The target was a DUF5615 domain-containing protein from a Chloroflexota bacterium.

Target sequence: MNIFVDENVPLQIVALLRAEGYQVEYVMRQVEDRIILENAYKQRALLITSDKDFERLVLDERKPTAGILLLRVSRTIPIRDRAKILVDVLKHRKNELQGAFTTLTEAIIDIRRPLP

Starting minibinder sequence: NLSFGPVDGLSEEEKSDLFEEHLDFLQSLVKDFFKEVKKLKKEGKGEEKIEEAREKVKKAIKKIADKILKQFKNQPEYVRLLYAFVDVLFEMIN

Backbone model:
């Protein structure tokens, strides 16, 4: 599984994912979210982000995606625990994340699929 | 100031908080490097000055990372994370 992580996600999460053995590309600050989404799709990568603007691009504008995980786990939760929640989802729900727009909090996982 | 004292008597929450403070500090060094590069470019300085700034921040990161490594030497999961995090920082700088 290839993973893109945009600049809005803490670098500690990038490091934790790489330490767990995931192939993670950290996407440096870019002006256009459309380019990030397009590049992630070209590489069939899951895009992990905390930027809600990707919801509009995928669900409203119907841009193609290999999957987006919107990380909304509370910042009051220590980063190690936030990363553990994320890693558990990547391990156990991997097939459900493909092509979906997923919102992840400490309490729920909300998986939405755009119409073709 | 950063704390480099022993961690063996700390709770997991205390170790985690301290480690996050360390990573935030290392990241601030990288933020300062990019500000310095932007300033050097505005002043018309060439690549030699930019490379000096890069080597300075890499040396500072290595120095602080060595202190963190010694502090967390008996905590292997923190050691793995430190190495992974420093690799991310060097990727950004290079």
């Amino acid at each position: 599984m290839n993973i893109f992580v945009d600049e809005n996600v803490p670098l500690q999460i990038v490091a934790l994912l790489r330490a767990e053995g995931y192939q993670v590309e950290y996407v440096m600050r870019q002006v256009e979210d459309r380019i990030i989404l397009e590049n992630a799709y070209k590489q069939r990568a899951l895009l992990i982000t905390s930027d809600k603007d990707f919801e509009r691009l995928v669900l409203d504008e119907r841009k193609p995606t290999a999957g987006i995980l919107l990380l909304r786990v509370s910042r009051t939760i220590p980063i190690r625990d936030r990363a553990k929640i994320l890693v558990d989802v990547l391990k156990h729900r991997k097939n459900e994340l493909q092509g979906a727009f997923t919102t992840l909090t400490e309490a729920i996982i909300d998986i939405r699929r755009p119409l073709p | 100031n950063l704390s480099f004292g022993p961690v063996d008597g700390l709770s997991e929450e205390e170790k985690s908080d301290l480690f996050e403070e360390h990573l935030d500090f290392l990241q601030s060094l990288v933020k300062d490097f990019f500000k310095e590069v932007k300033k050097l470019k505005k002043e018309g300085k060439g690549e030699e000055k930019i490379e000096e700034a890069r080597e300075k921040v890499k040396k500072a990161i290595k120095k602080i990372a060595d202190k963190i490594l010694k502090q967390f030497k008996n905590q292997p999961e923190y050691v793995r994370l430190l190495y992974a995090f420093v690799d991310v920082l060097f990727e950004m700088i290079n």

All structures and binding changes described here were computational predictions, not measurements.

## Variant 1: positions 20, 84 and 89

Mutating binder Glu20 to Arg, Ala84 to Met and Leu89 to Val was predicted to be strongly unfavorable for binding. In the starting design, Ala84 on helix 3 lay against target Ala15, while Glu20 grazed target Gln12, Ile79 and Arg80, and Leu89 grazed target Leu11. The variant had no reliable placement on the target. Charge repulsion near target Arg80 or crowding at Ala15 may have contributed, but the mutations were not separated. The starting design remained the template, the best design so far and the basis for the next variant.

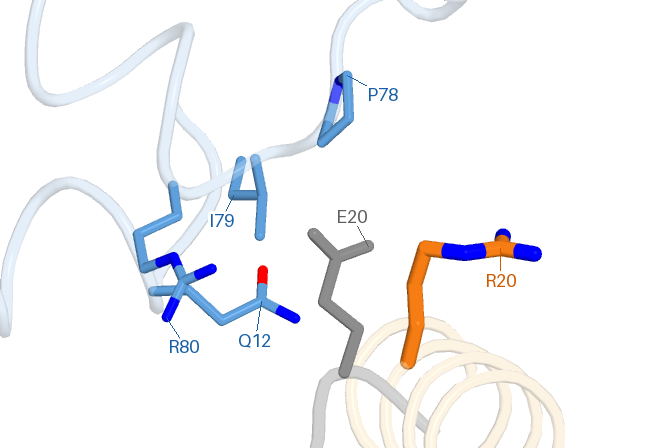
Glu20 to Arg, with the old side chain in gray, the new one in orange, and target Gln12, Pro78, Ile79 and Arg80 in blue. Only one of the repeated predictions is pictured each time, with dashes for its possible hydrogen bonds; some don't hold up in repeat predictions, and the text doesn't count them.

## Variant 2: position 88

The predicted effect of Val88 to His on affinity was severely detrimental. Valine had rested against target Leu11 and Arg18, and no credible complex was found with histidine. In this template, the larger, more polar ring apparently could not replace that compact hydrophobic contact. The template was unchanged.

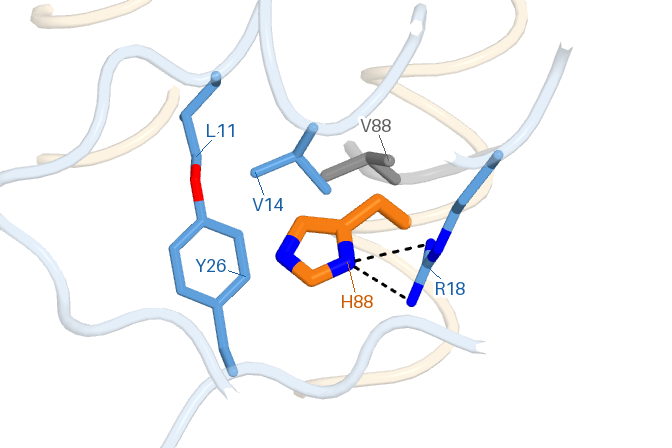
Val88 to His, with target Leu11, Val14, Arg18 and Tyr26.

## Variant 3: position 27

With Gln27 to Met, on helix 1, modelled affinity moved downward. Both side chains touched target Leu11. Elsewhere, binder Tyr78 gained packing against target Arg80, but binder Val88 lost its contact with Leu11. Methionine thus found no new partner in this pose and may have disturbed the packing around Leu11. The template kept Gln27.

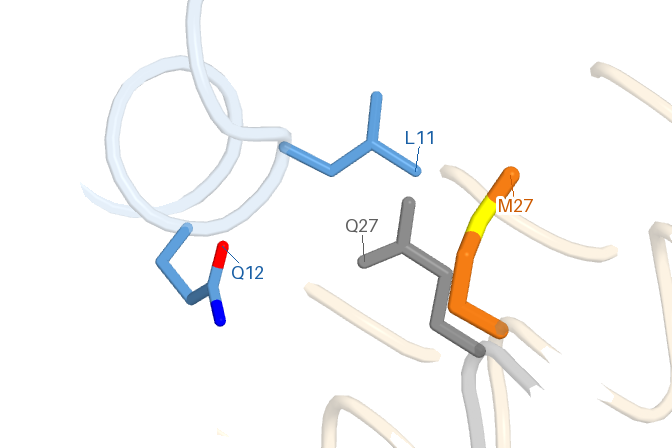
Gln27 to Met, with target Leu11 and Gln12.

## Variant 4: positions 6, 24 and 88

Together, Pro6 to Ser, Asp24 to Glu and Val88 to His were predicted to be strongly favorable for binding. The binder shifted on the target. Position 24 exchanged a hydrogen bond to target Gln12 for packing against Leu11, and His88 lay against target Val14 and Arg18. Position 6, in a loop, made no stable contact before or after.

Binder Ser16 gained hydrogen bonds to target Gln12 and the backbone of Ile79, while binder Ala84 and Phe85 lost contact with target Ala15 and Gln12, respectively. Since histidine alone had been harmful, one or both accompanying mutations probably allowed a pose that suited it. All three were carried forward in the new template.

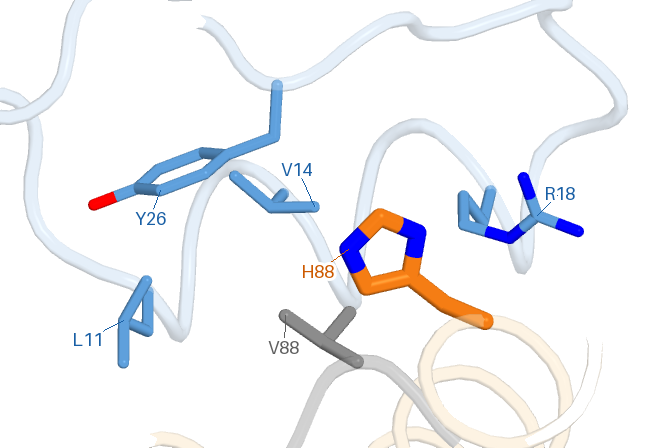
Val88 to His, shown with target Leu11, Val14, Arg18 and Tyr26.

## Variant 5: position 78

The computed effect of Tyr78 to Phe on affinity was detrimental. The ring still lay against target Arg80, but binder Ser16 lost a hydrogen bond to that residue's backbone. The tyrosine hydroxyl may help to align this polar part of the interface, and the template retained it.

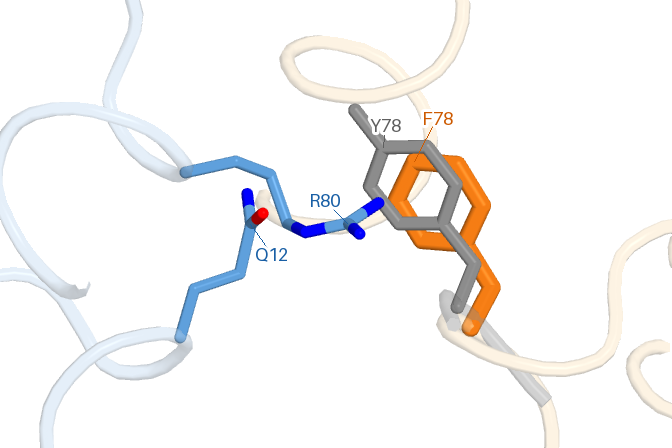
Tyr78 to Phe, with target Gln12 and Arg80.

## Variant 6: positions 20, 23 and 77

With Glu20 to Arg, Leu23 to Gln and Glu77 to Leu, predicted affinity fell sharply. Binder Glu20 had hydrogen-bonded to target Gln12 and the backbone of Leu11 and Gln12. Leu23 had covered those same two residues, and Glu77 had formed salt bridges with target Arg80 and Lys84. No dependable binding mode emerged. Removing two acids near basic target residues and making a hydrophobic contact polar could each have been costly, so no single mutation could be blamed. None was kept.

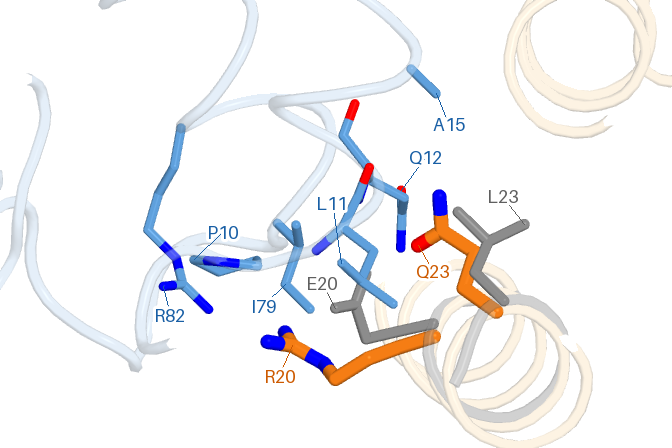
Glu20 to Arg and Leu23 to Gln, overlaid on the template's pose, with target Pro10, Leu11, Gln12, Ala15, Ile79 and Arg82.

## Variant 7: position 88

His88 to Gln was predicted to be unfavorable for binding. Glutamine kept the contact with target Arg18 but left Val14 for Ala15, hydrogen-bonding to its backbone. The pose shifted, and binder Leu81 gained contact with target Gln12. However, binder Glu12 lost its salt bridge to target Arg80, and Ser16 lost its bonds to the target backbone at Ile79 and Arg80. These distant losses seemed to outweigh the gains, and His88 stayed.

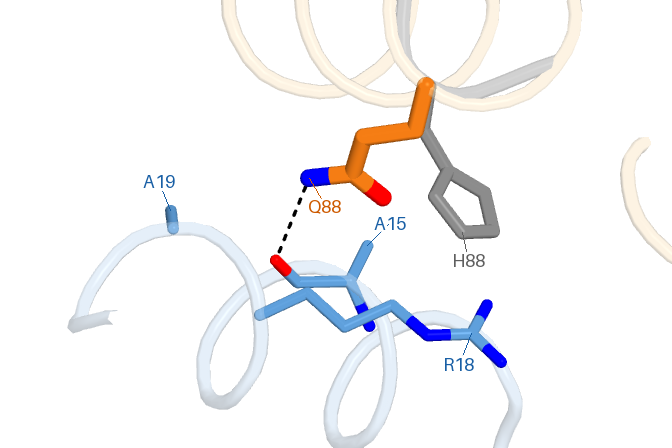
His88 to Gln, with the template overlaid on the new pose, beside target Ala15, Arg18 and Ala19.

## Variant 8: position 19

The expected effect of Phe19 to Tyr on affinity was highly detrimental. Phenylalanine, on helix 1, had leaned against target Gln12, and the variant could not be placed with any certainty. The added hydroxyl may have lacked room or a bonding partner, although the contacts did not explain so large a loss. The template kept Phe19.

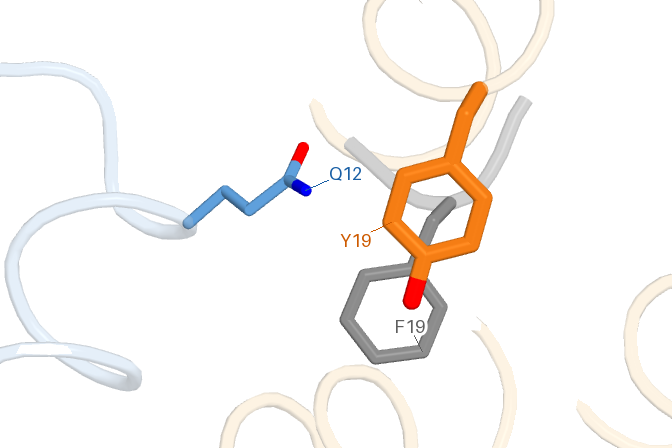
Phe19 to Tyr, with target Gln12.

## Variant 9: position 80

On mutation of binder Arg80 to Gln, modelled affinity dropped steeply. This helix 3 arginine had touched target Ala19 and formed a salt bridge with target Glu20. Glutamine is shorter and uncharged, and the lack of a well-defined complex suggested that the charge pair helped anchor helix 3. The arginine was retained.

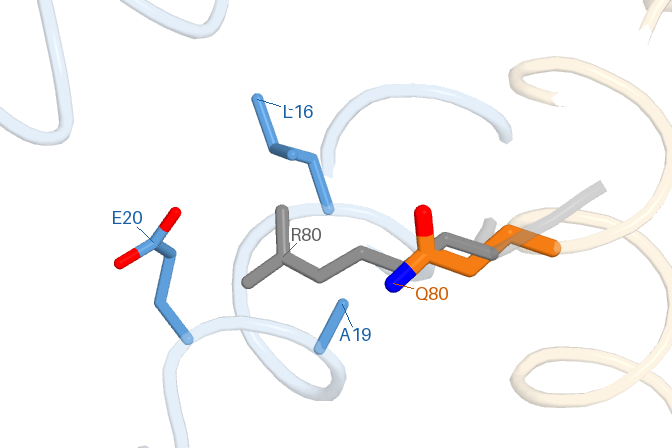
Binder Arg80 to Gln, with target Leu16, Ala19 and Glu20.

## Variant 10: position 27

Gln27 to Met, now made in the template from variant 4, was predicted to be favorable for binding. Like glutamine, methionine contacted target Leu11 and Tyr26. In addition, binder Phe34 reached target Met28, and binder Phe85 reached target Val14. In variant 3, where the same mutation had been harmful, position 27 met only Leu11. The shifted pose probably offered a broader hydrophobic patch, better suited to a flexible nonpolar side chain. This variant became the template.

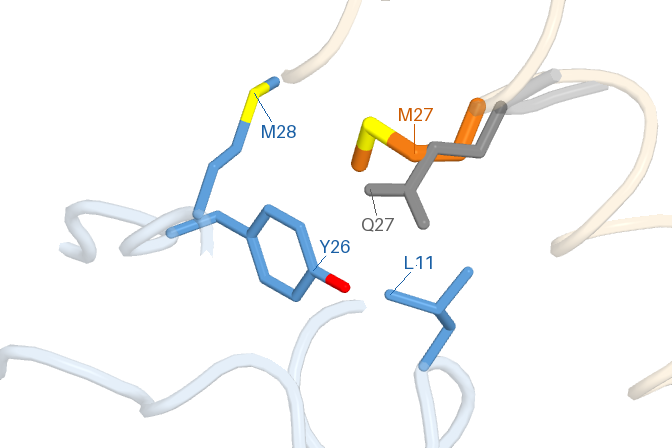
Gln27 to Met, with target Leu11, Tyr26 and Met28.

## Variant 11: position 12

Essentially no effect on affinity was predicted for Glu12 to Asp. The shorter acid lost the salt bridge to target Arg80 and had no lasting contact, while binder Glu77 gained a salt bridge to target Lys84. Either one pair offset the other or the original contributed little. The template was unchanged.

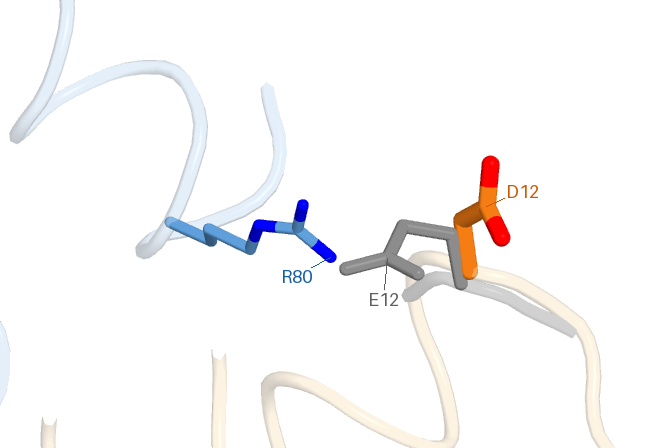
Glu12 to Asp, with target Arg80.

## Variant 12: position 78

With Tyr78 to Leu, computed affinity moved far downward. Tyrosine had lain against target Arg80, and the leucine variant gave no trustworthy complex. Flat aromatic rings pair well with arginine, and the milder loss with phenylalanine suggested that the ring mattered as well as the hydroxyl. Tyr78 was kept.

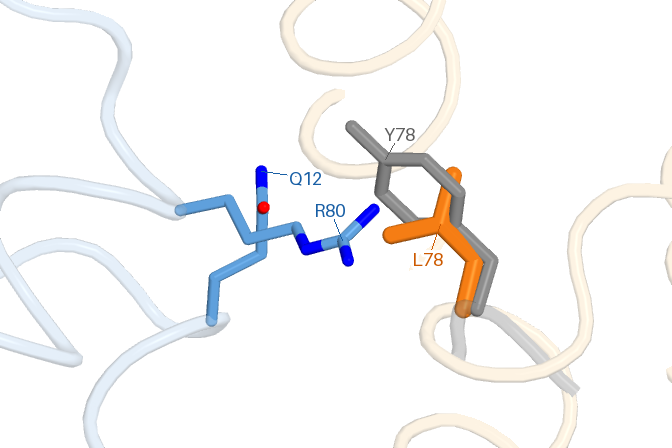
Tyr78 to Leu, overlaid on the template's pose, with target Gln12 and Arg80.

## Variant 13: position 88

His88 to Gln, repeated with Met27 present, was predicted to be unfavorable for binding. Glutamine gave up the packing against target Val14 and Arg18 for a hydrogen bond to the backbone of target Val24. Binder Ser16 again lost its bonds to the target backbone at Ile79 and Arg80. In both templates, histidine appeared to support a pose that preserved these bonds, and it was retained.

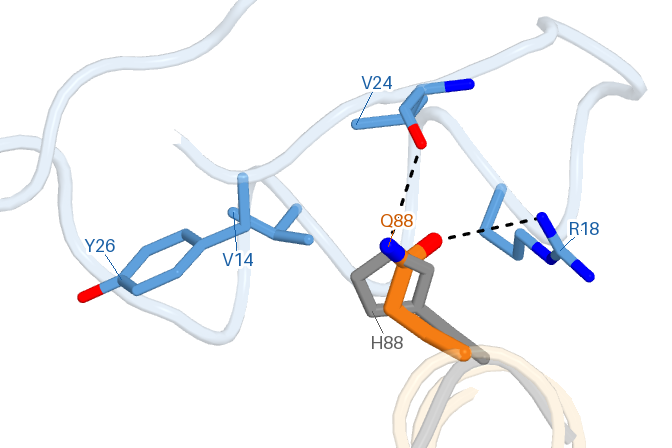
His88 to Gln, with target Val14, Arg18, Val24 and Tyr26.

## Variant 14: position 20

The modelled effect of binder Glu20 to Asp on affinity was detrimental. Glutamate had fitted against target Pro10, Leu11 and Ile79 while hydrogen-bonding to Leu11 and Gln12, whereas aspartate kept only the Ile79 contact. Binder Ser16 also lost its bonds to the target backbone at Ile79 and Arg80, and Tyr78 parted from target Arg80. Because the charge was conserved, shorter reach was the likely cause. The template kept Glu20.

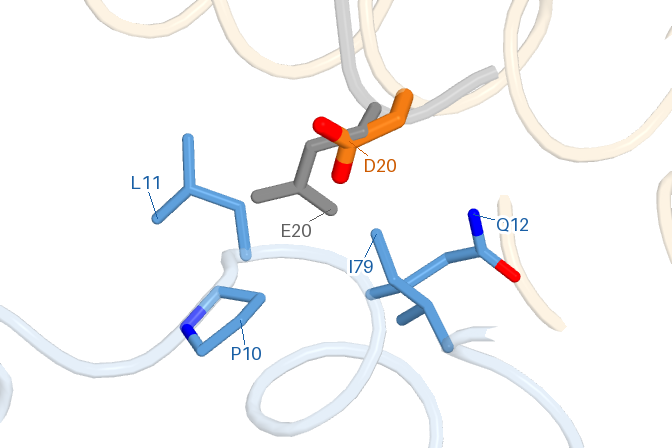
Binder Glu20 to Asp, with target Pro10, Leu11, Gln12 and Ile79.

## Variant 15: position 92

With Met92 to Gln, near the end of helix 3, predicted affinity declined. Methionine had only brushed target Tyr26 and Met28, and glutamine brushed Tyr26 alone. Binder Asp87 lost its salt bridge to target Arg18, and Ser16 lost its bonds to the target backbone at Ile79 and Arg80. The faint local contacts did not readily explain these wider changes. Met92 stayed.

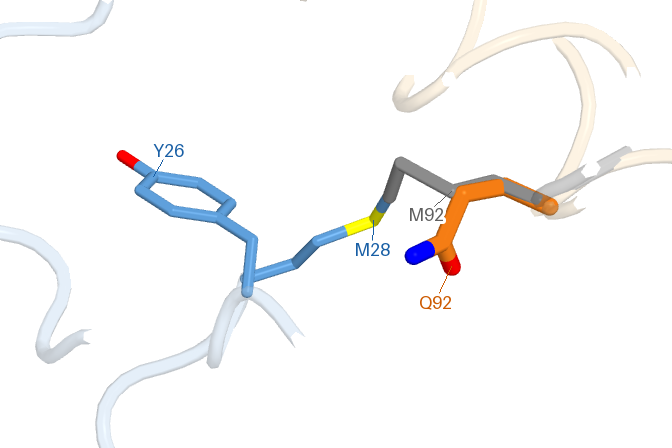
Met92 to Gln, with target Tyr26 and Met28.

## Variant 16: position 34

Phe34 to His, on helix 1, was predicted to be roughly neutral for binding. Phenylalanine had touched target Met28, whereas histidine made no consistent contact, suggesting that this packing added little. The mutation was not adopted.

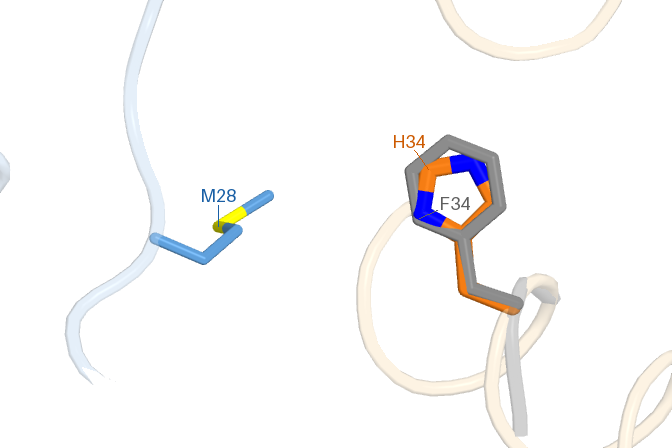
Phe34 to His, with target Met28.

## Final design and target preferences

Variant 10 was the best design overall, with far better predicted binding than the start and a confidently modelled interface. It carried Pro6 to Ser, Asp24 to Glu, Gln27 to Met and Val88 to His.

Final sequence: NLSFGSVDGLSEEEKSDLFEEHLEFLMSLVKDFFKEVKKLKKEGKGEEKIEEAREKVKKAIKKIADKILKQFKNQPEYVRLLYAFVDHLFEMIN

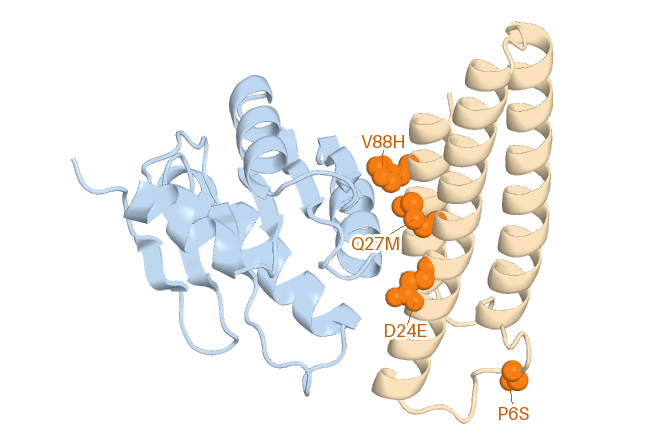
The final complex, with the target in pale blue, the binder in pale orange and side chains that differ from the start as orange spheres.

On binder helix 1, the predictions favored hydrogen-bonding side chains next to hydrophobic ones. Position 20 called for the reach of glutamate to bond with target Leu11 and Gln12. The small, polar Ser16 bonded to the target backbone at Ile79 and Arg80, and several poorer variants lost those bonds. Phe19, Leu23 and Glu24 packed around target Leu11 and Gln12, and methionine was preferred at position 27 only in the pose where it also met target Tyr26.

On helix 3, the predictions favored tyrosine at position 78 against target Arg80, arginine at 80 opposite target Glu20, and methionine over glutamine at 92. Nonpolar Leu81 and Phe85 covered the target helix around Ala15, while acidic Asp87 and Glu91 paired with target Arg18. His88 suited target Val14 and Arg18 when introduced with Ser6 and Glu24, but not alone.

The predictions argued against shortening binder Glu20, adding a hydroxyl to Phe19, removing the hydroxyl or ring of Tyr78, neutralizing binder Arg80 or replacing His88 with glutamine. Both combinations containing arginine at position 20 also fared very poorly. Binder positions 12 and 34 tolerated the substitutions tried.